Substitutions in a nanobody directed at the endoribonuclease YbeY

The target is YbeY from Alphaproteobacteria, possibly a single domain of the protein: MIKINFFVKSNNWSRRINKVKKIANQVMKQKNYLNFNKNINYHLNIILINDVKMKKLNLKFKQTNKTTDVLTFVSSIEDRNFKQNKFCDIFLSAETIKLDSSINKINFYNHFTHLLIHSFLHINGYMHKKIKDFIKMQKIEIKILNKMGIKNPYLVQ

The starting binder is a nanobody (VHH) of 125 residues: EVQLLESGGGLVQPGGSLRLSCAASGRTSSIWAIGWFRQAPGKGREFVATIYWEVGVTYYGDSVKGRFTISRDNSKNTAYLQMNSLRAEDTAVYYCAAMTGPYTNPYDPSRYDYWGQGTQVTVSS

Co-folded model of the target and the binder:
């Protein structure tokens, strides 16, 4: 079971929420490439915030000086039926997405789609700590984006 | 170190309202979330509500949805539980608790590092 919840915590997302929900549904049509485990219950929270809140979260809880416009936190618990549950919080900032998409001359929602796919791959165990894992992740991201009609975001411009 | 102090408990009639406060002190900058749990005599702790401190995302137990509201005032380092339409089954000791890591399961009491002493709420005619 995969349940997706949306939390709008910034006015910058209010007019965008219907499109955001459609994108999440479209990404989930590609769930076979995202490595979701059928034996795990996923509770996916998409939390839509602003840069002020994102900066506070980064300062408090992230140790990297190279901040991304998305933060993802995961925990797991086994329920009384011995079925595993993953609780996942994905924080996204509209201003950072808008800035990054403007700099790279890409559509706001195409960039949002890429960040969402990236976060789901992290949830499912893909990491960037080793070069081999990073390449695997990028190949999956490119494949899913291409199926959605979105240009490869890793091309040199 | 985080210290939590509950207040606002008491005796109230069915259908009445009560507001609980949870004042946080110490290393409050480390707080991820503040939650409320309750324990009736002879029962285990039940999840009531949680608020994520910075972003304001809220979670509620099924038995209190629509009747209880959790909120916070960051300037006072205080979380509030507004309890409306109180019922006899809401009678319990109410505990506030603080989560200091970015854990994603607010329902699990083991994820909360600091606890208040509790405040009694009694709903009786």
């Amino acid at each position: 079971m995969i349940k997706i919840n949306f939390f709008v915590k910034s006015n910058n997302w209010s007019r965008r929420i219907n499109k955001v929900k459609k994108i999440a549904n479209q990404v989930m049509k590609q769930k076979n490439y995202l490595n979701f485990n059928k034996n795990i219950n996923y509770h996916l929270n998409i939390i839509l915030i602003n840069d002020v809140k994102m900066k506070k979260l980064n300062l408090k809880f992230k140790q990297t000086n190279k901040t991304t416009d998305v933060l993802t936190f995961v925990s797991s618990i086994e329920d009384r039926n011995f079925k595993q549950n993953k609780f996942c919080d994905i924080f996204l900032s509209a201003e950072t997405i808008k800035l990054d998409s403007s700099i790279n001359k890409i559509n706001f929602y195409n960039h949002f789609t890429h960040l969402l796919i990236h976060s789901f791959l992290h949830i499912n165990g893909y990491m960037h700590k080793k070069i081999k894992d990073f390449i695997k992740m990028q190949k999956i991201e490119i494949k899913i984006l291409n199926k959605m009609g979105i240009k490869n975001p890793y091309l040199v411009q | 170190e985080v210290q939590l102090l509950e207040s606002g408990g008491g005796l109230v009639q069915p259908g009445g309202s009560l507001r609980l406060s949870c004042a946080a002190s110490g290393r409050t900058s480390s707080i991820w979330a503040i939650g409320w749990f309750r324990q009736a005599p002879g029962k285990g702790r039940e999840f009531v509500a949680t608020i994520y401190w910075e972003v304001g995302v809220t979670y509620y137990g099924d038995s209190v949805k629509g009747r209880f509201t959790i909120s916070r005032d960051n300037s006072k380092n205080t979380a509030y539980l507004q309890m409306n339409s109180l019922r006899a089954e809401d009678t319990a000791v109410y505990y506030c608790a603080a989560m200091t890591g970015p854990y994603t399961n607010p329902y699990d009491p083991s994820r909360y590092d600091y606890w208040g002493q509790g405040t009694q709420v009694t709903v009786s005619s």

The site spans a helical region of the target (K53, K56, L57, K60, F61), several strands (including F7, N45, I47, I49, F73, S75, S76, I77, F87, D89, F91) and the loop residue K9. The binder's CDR1 meets the helical region, its CDR2 reaches from there across the strands to K9, and its CDR3 lies mainly around target F73 and F87. Residues are numbered sequentially along each chain, without an antibody numbering scheme.

All structures and binding outcomes here are computed predictions, and none has been measured. Each design is built from, and compared with, the best one so far, called the template.

1. The first substitution is V to I at position 57, in CDR2, where the valine rests against target F7, K9 and I47. Predicted binding is weaker, and the template stays. The model finds no reliable placement for this binder. Isoleucine adds only one carbon, so the result suggests a close fit among these target side chains.

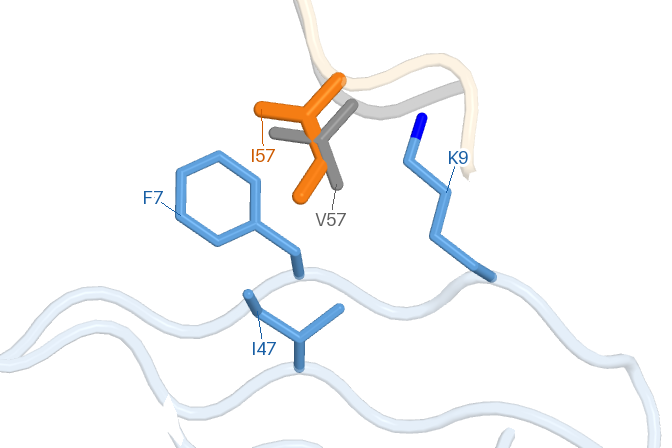
V to I at binder position 57 beside target F7, K9 and I47, with the old side chain gray, the new one orange and target residues blue. In every panel, a dashed line is a polar contact in that particular model; some don't hold up in repeat predictions, and the text doesn't count them.

2. In CDR3, P to M at position 102 replaces a proline that lies against target F61 and F73. The modelled interface deteriorates, and proline is kept. The complex is too uncertain to assign new contacts. Methionine is also nonpolar, but it probably cannot reproduce the compact ring or its restraint on the loop backbone.

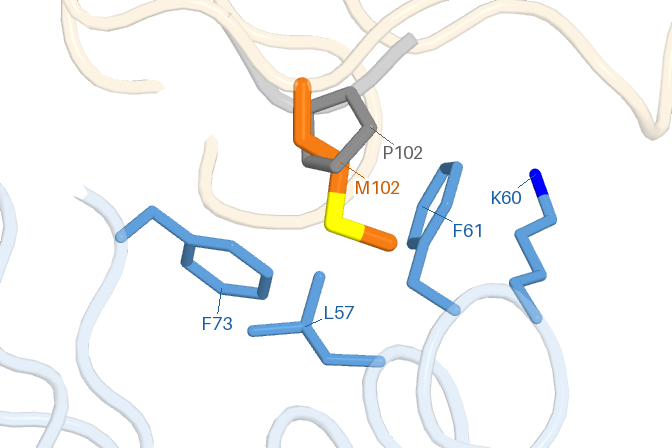
P to M at binder position 102, overlaid on the template's pose, with target L57, K60, F61 and F73.

3. E to R at position 54 reverses a charge in CDR2. The glutamate touches target K56, L57 and K60 and forms a salt bridge with K60. The substitution is computed to be unfavorable and is dropped. No dependable binding geometry emerges, plausibly because an attraction has become a repulsion beside the target's lysines.

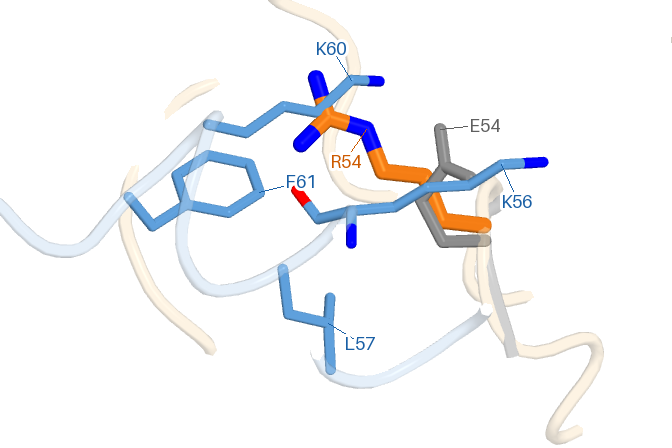
E to R at binder position 54, overlaid on the template's pose, with target K56, L57, K60 and F61.

4. This design carries S to D at position 29, in CDR1, where the serine's backbone hydrogen-bonds to target K60. Predicted binding is essentially unchanged, so the template stands. Aspartate makes the same bond. A main-chain contact can survive a change of side chain, and the added negative charge brings no evident benefit.

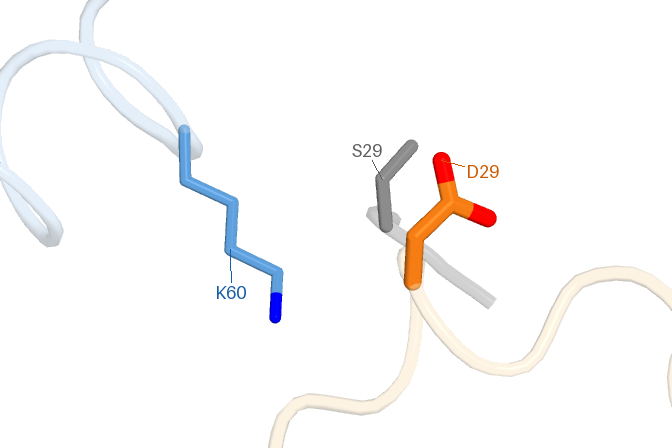
S to D at binder position 29, with target K60.

5. V to L at position 57 alters the side chain that meets target F7, K9 and I47. By the model, this design is less likely to bind, and valine stays. Its position on the target is uncertain. Leucine branches farther from the backbone and reaches farther out, which may make it a poor fit despite its similar hydrophobic character.

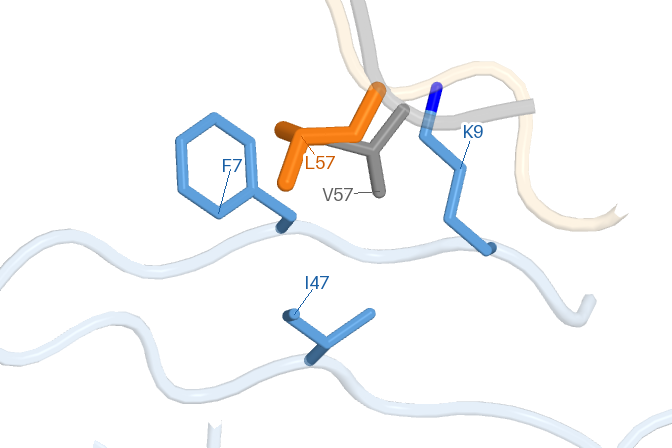
V to L at binder position 57, with target F7, K9 and I47.

6. V to M at position 57 offers an unbranched, flexible side chain in place of the valine against target F7, K9 and I47. Predicted binding weakens, and the template is retained. The model does not settle on a complex. Flexibility apparently does not compensate for extra length in this space.

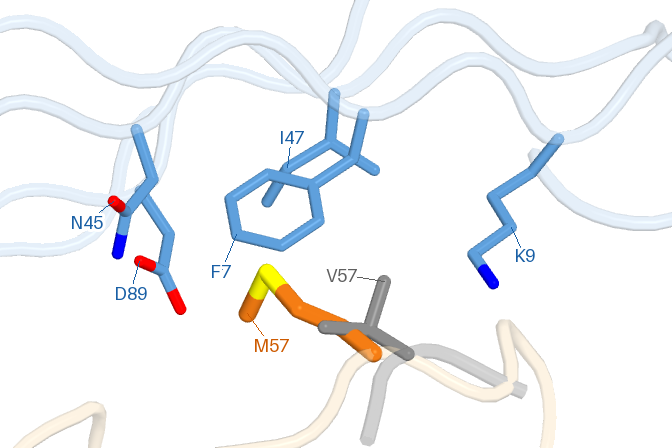
V to M at binder position 57, with target F7, K9, N45, I47 and D89.

7. The next substitution is T to I at position 104, in CDR3. The threonine sits against target F73, F87 and D89, and hydrogen-bonds to the S75 side chain and the backbones of S75 and F87. The modelled interface worsens, so threonine remains. New contacts cannot be read with confidence. Isoleucine keeps the branching but adds bulk and lacks the hydroxyl, probably leaving polar target groups without a partner.

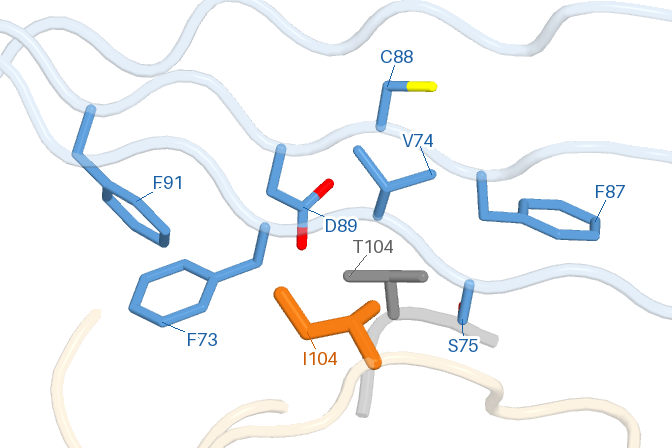
T to I at binder position 104, with target F73, V74, S75, F87, C88, D89 and F91.

8. This design combines P to L at position 102 with R to L at position 111, both in CDR3. The proline contacts target F61 and F73, and the arginine hydrogen-bonds to the backbone of target S76. Together they are computed to be unfavorable, and neither is kept. The model cannot place the binder reliably. Loss of the proline ring, as in design 2, may contribute, as may loss of the arginine's hydrogen bond, but their effects cannot be separated.

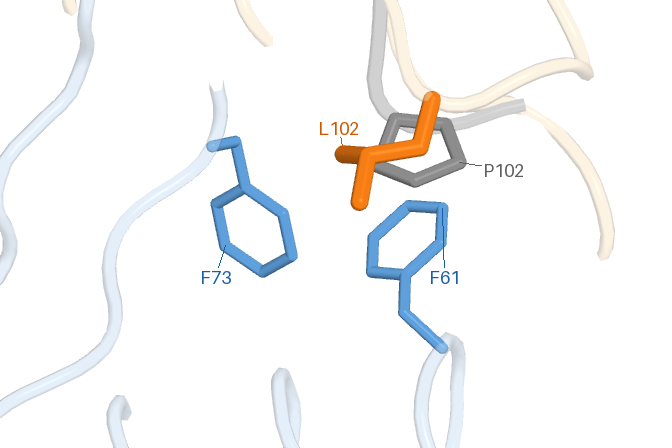
P to L at binder position 102, with target F61 and F73.

9. N to V at position 105 changes a CDR3 asparagine that leans on target F87. Predicted binding is much stronger, and this design becomes the template. Valine contacts target I77 as well as F87, and binder Y52 gains contact with target F91. The likely explanation is that I77 and F87 form a hydrophobic patch, which a small nonpolar side chain covers better than an amide that must give up water to sit there.

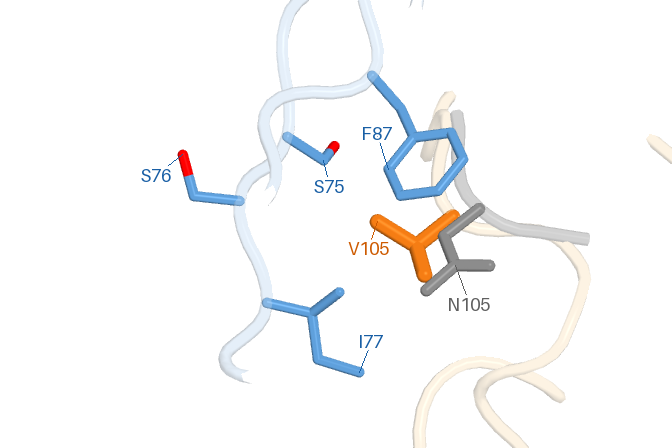
N to V at binder position 105, with target S75, S76, I77 and F87.

10. S to N at position 29 is paired with Y to F at position 107. In the template, the serine's backbone bonds to target K60, and the CDR3 tyrosine lies on target I77 and F87. The modelled interface improves, and both substitutions pass into the new template. Each new residue keeps its predecessor's contacts. Elsewhere, binder E54 gains contact with target K56, while binder I31 loses a backbone hydrogen bond to K60. Removing the tyrosine hydroxyl may suit the hydrophobic patch, but neither substitution can be credited alone.

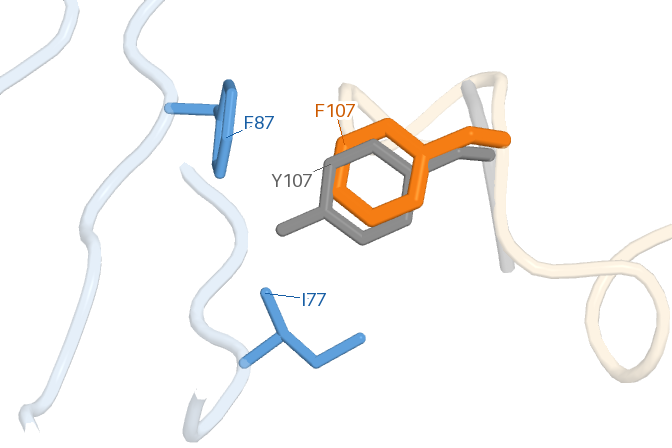
Y to F at binder position 107, with target I77 and F87.

11. The next design has A to S at position 33, in CDR1, and Y to F at position 103, in CDR3. The alanine has no persistent contact with the target, while the tyrosine touches target S75. The pair is computed to be strongly unfavorable and is discarded. Neither new residue holds a lasting target contact. Losing the S75 contact hardly explains so large an effect. A change in loop conformation is possible, and either substitution could be responsible.

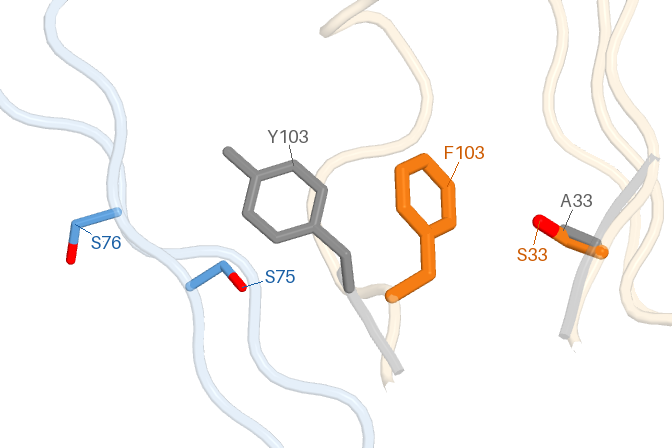
Y to F at binder position 103 and A to S at position 33, with target S75 and S76.

12. D to F at position 108 replaces a CDR3 aspartate that rests on target I77. By the model, the design is far less likely to bind, and aspartate stays. No convincing complex forms. Although I77 is hydrophobic, the ring may be too bulky here, or the aspartate may help to shape the loop.

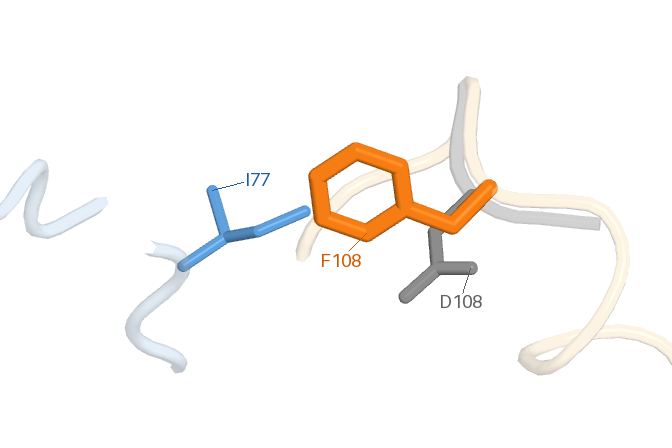
D to F at binder position 108, overlaid on the template's pose, with target I77.

13. V to G at position 57 removes the side chain that contacts target F7, K9 and I47. Predicted binding is much weaker, so the template is unchanged. The binder has no well-defined placement. Glycine probably leaves a gap and loosens CDR2. Taken with the larger replacements, this suggests that the site needs valine's particular size and shape.

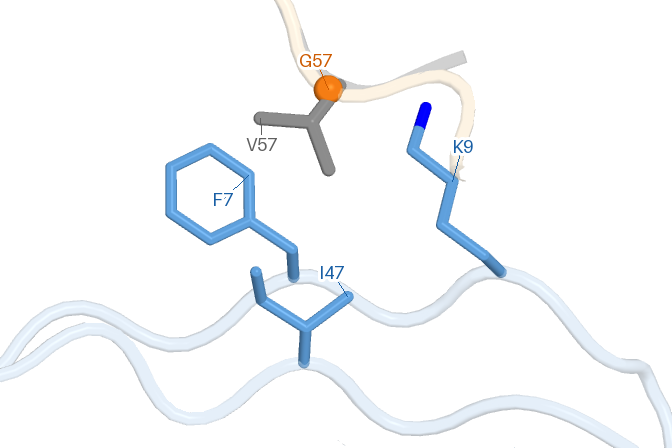
V to G at binder position 57, overlaid on the template's pose, with target F7, K9 and I47.

14. S to Y at position 30, in CDR1, accompanies T to K at position 104. The serine only grazes target F61, while the threonine contacts target F73, F87 and D89 and hydrogen-bonds to S75 and F87. The modelled interface deteriorates sharply, and both substitutions are dropped. The model gives no trustworthy arrangement of the pair. Lysine, like isoleucine in design 7, is larger than threonine and lacks its hydroxyl, which could explain the loss, although the tyrosine may also contribute.

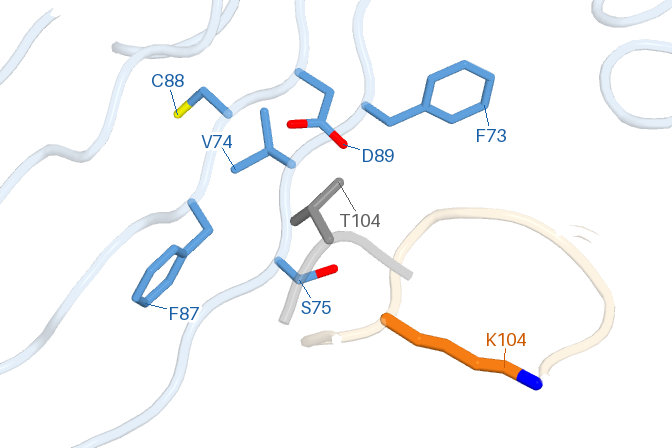
T to K at binder position 104, overlaid on the template's pose, with target F73, V74, S75, F87, C88 and D89.

15. P to W at position 106 exchanges a CDR3 proline that makes no sustained target contact. Predicted binding is stronger, and this design becomes the template. Tryptophan only brushes target F87. Binder I31 regains its backbone hydrogen bond to target K60, and binder Y103 loses contact with target S75. These contacts do not clearly explain the gain, which may come from an adjustment of the loop.

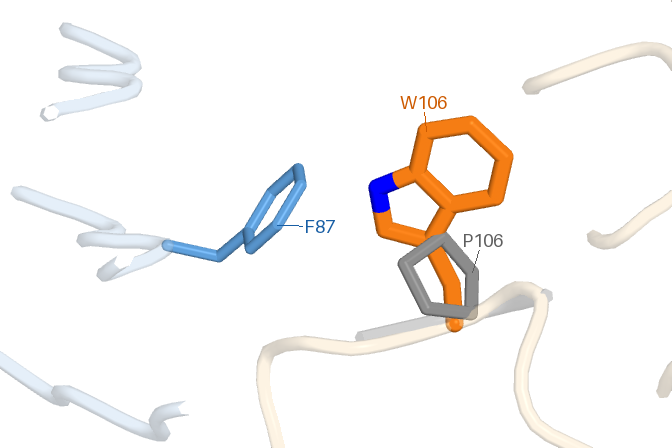
P to W at binder position 106, with target F87.

The best design overall is design 15, which carries N29, V105, W106 and F107. Its interface is modelled with confidence, and its predicted binding is much stronger than that of the starting nanobody.

Its sequence is: EVQLLESGGGLVQPGGSLRLSCAASGRTNSIWAIGWFRQAPGKGREFVATIYWEVGVTYYGDSVKGRFTISRDNSKNTAYLQMNSLRAEDTAVYYCAAMTGPYTVWFDPSRYDYWGQGTQVTVSS

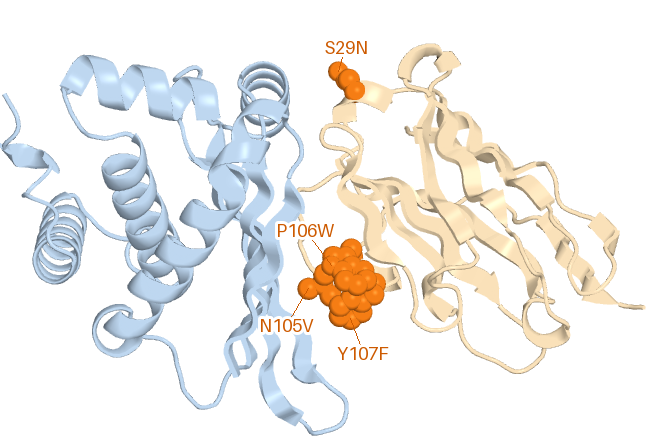
The whole final complex, with the target pale blue, the binder pale orange and the side chains that differ from the start as orange spheres.

Against this target, the predictions favor nonpolar cover for I77 and F87, supplied by a small valine at binder position 105 and a phenylalanine at 107, the latter tested only alongside N29. They also favor tryptophan at 106, despite its slight contact. Other binder positions appear to need a close match: valine at 57 against target F7, K9 and I47, proline at 102 against F61 and F73, threonine at 104 for hydrogen bonds to S75 and F87, and an acidic residue at 54 beside K60. Binder W32, Y52, V55 and Y59 also carry the modelled interface but were never varied, and position 29, which bonds through its backbone, accepts several small polar residues.

The predictions argue against enlarging or removing the side chain at 57, replacing P102 or T104, placing a positive charge at 54, putting a bulky aromatic ring at 108, or combining S33 with F103. Added hydrophobicity is favored only where the side chain also fits and preserves the existing polar contacts.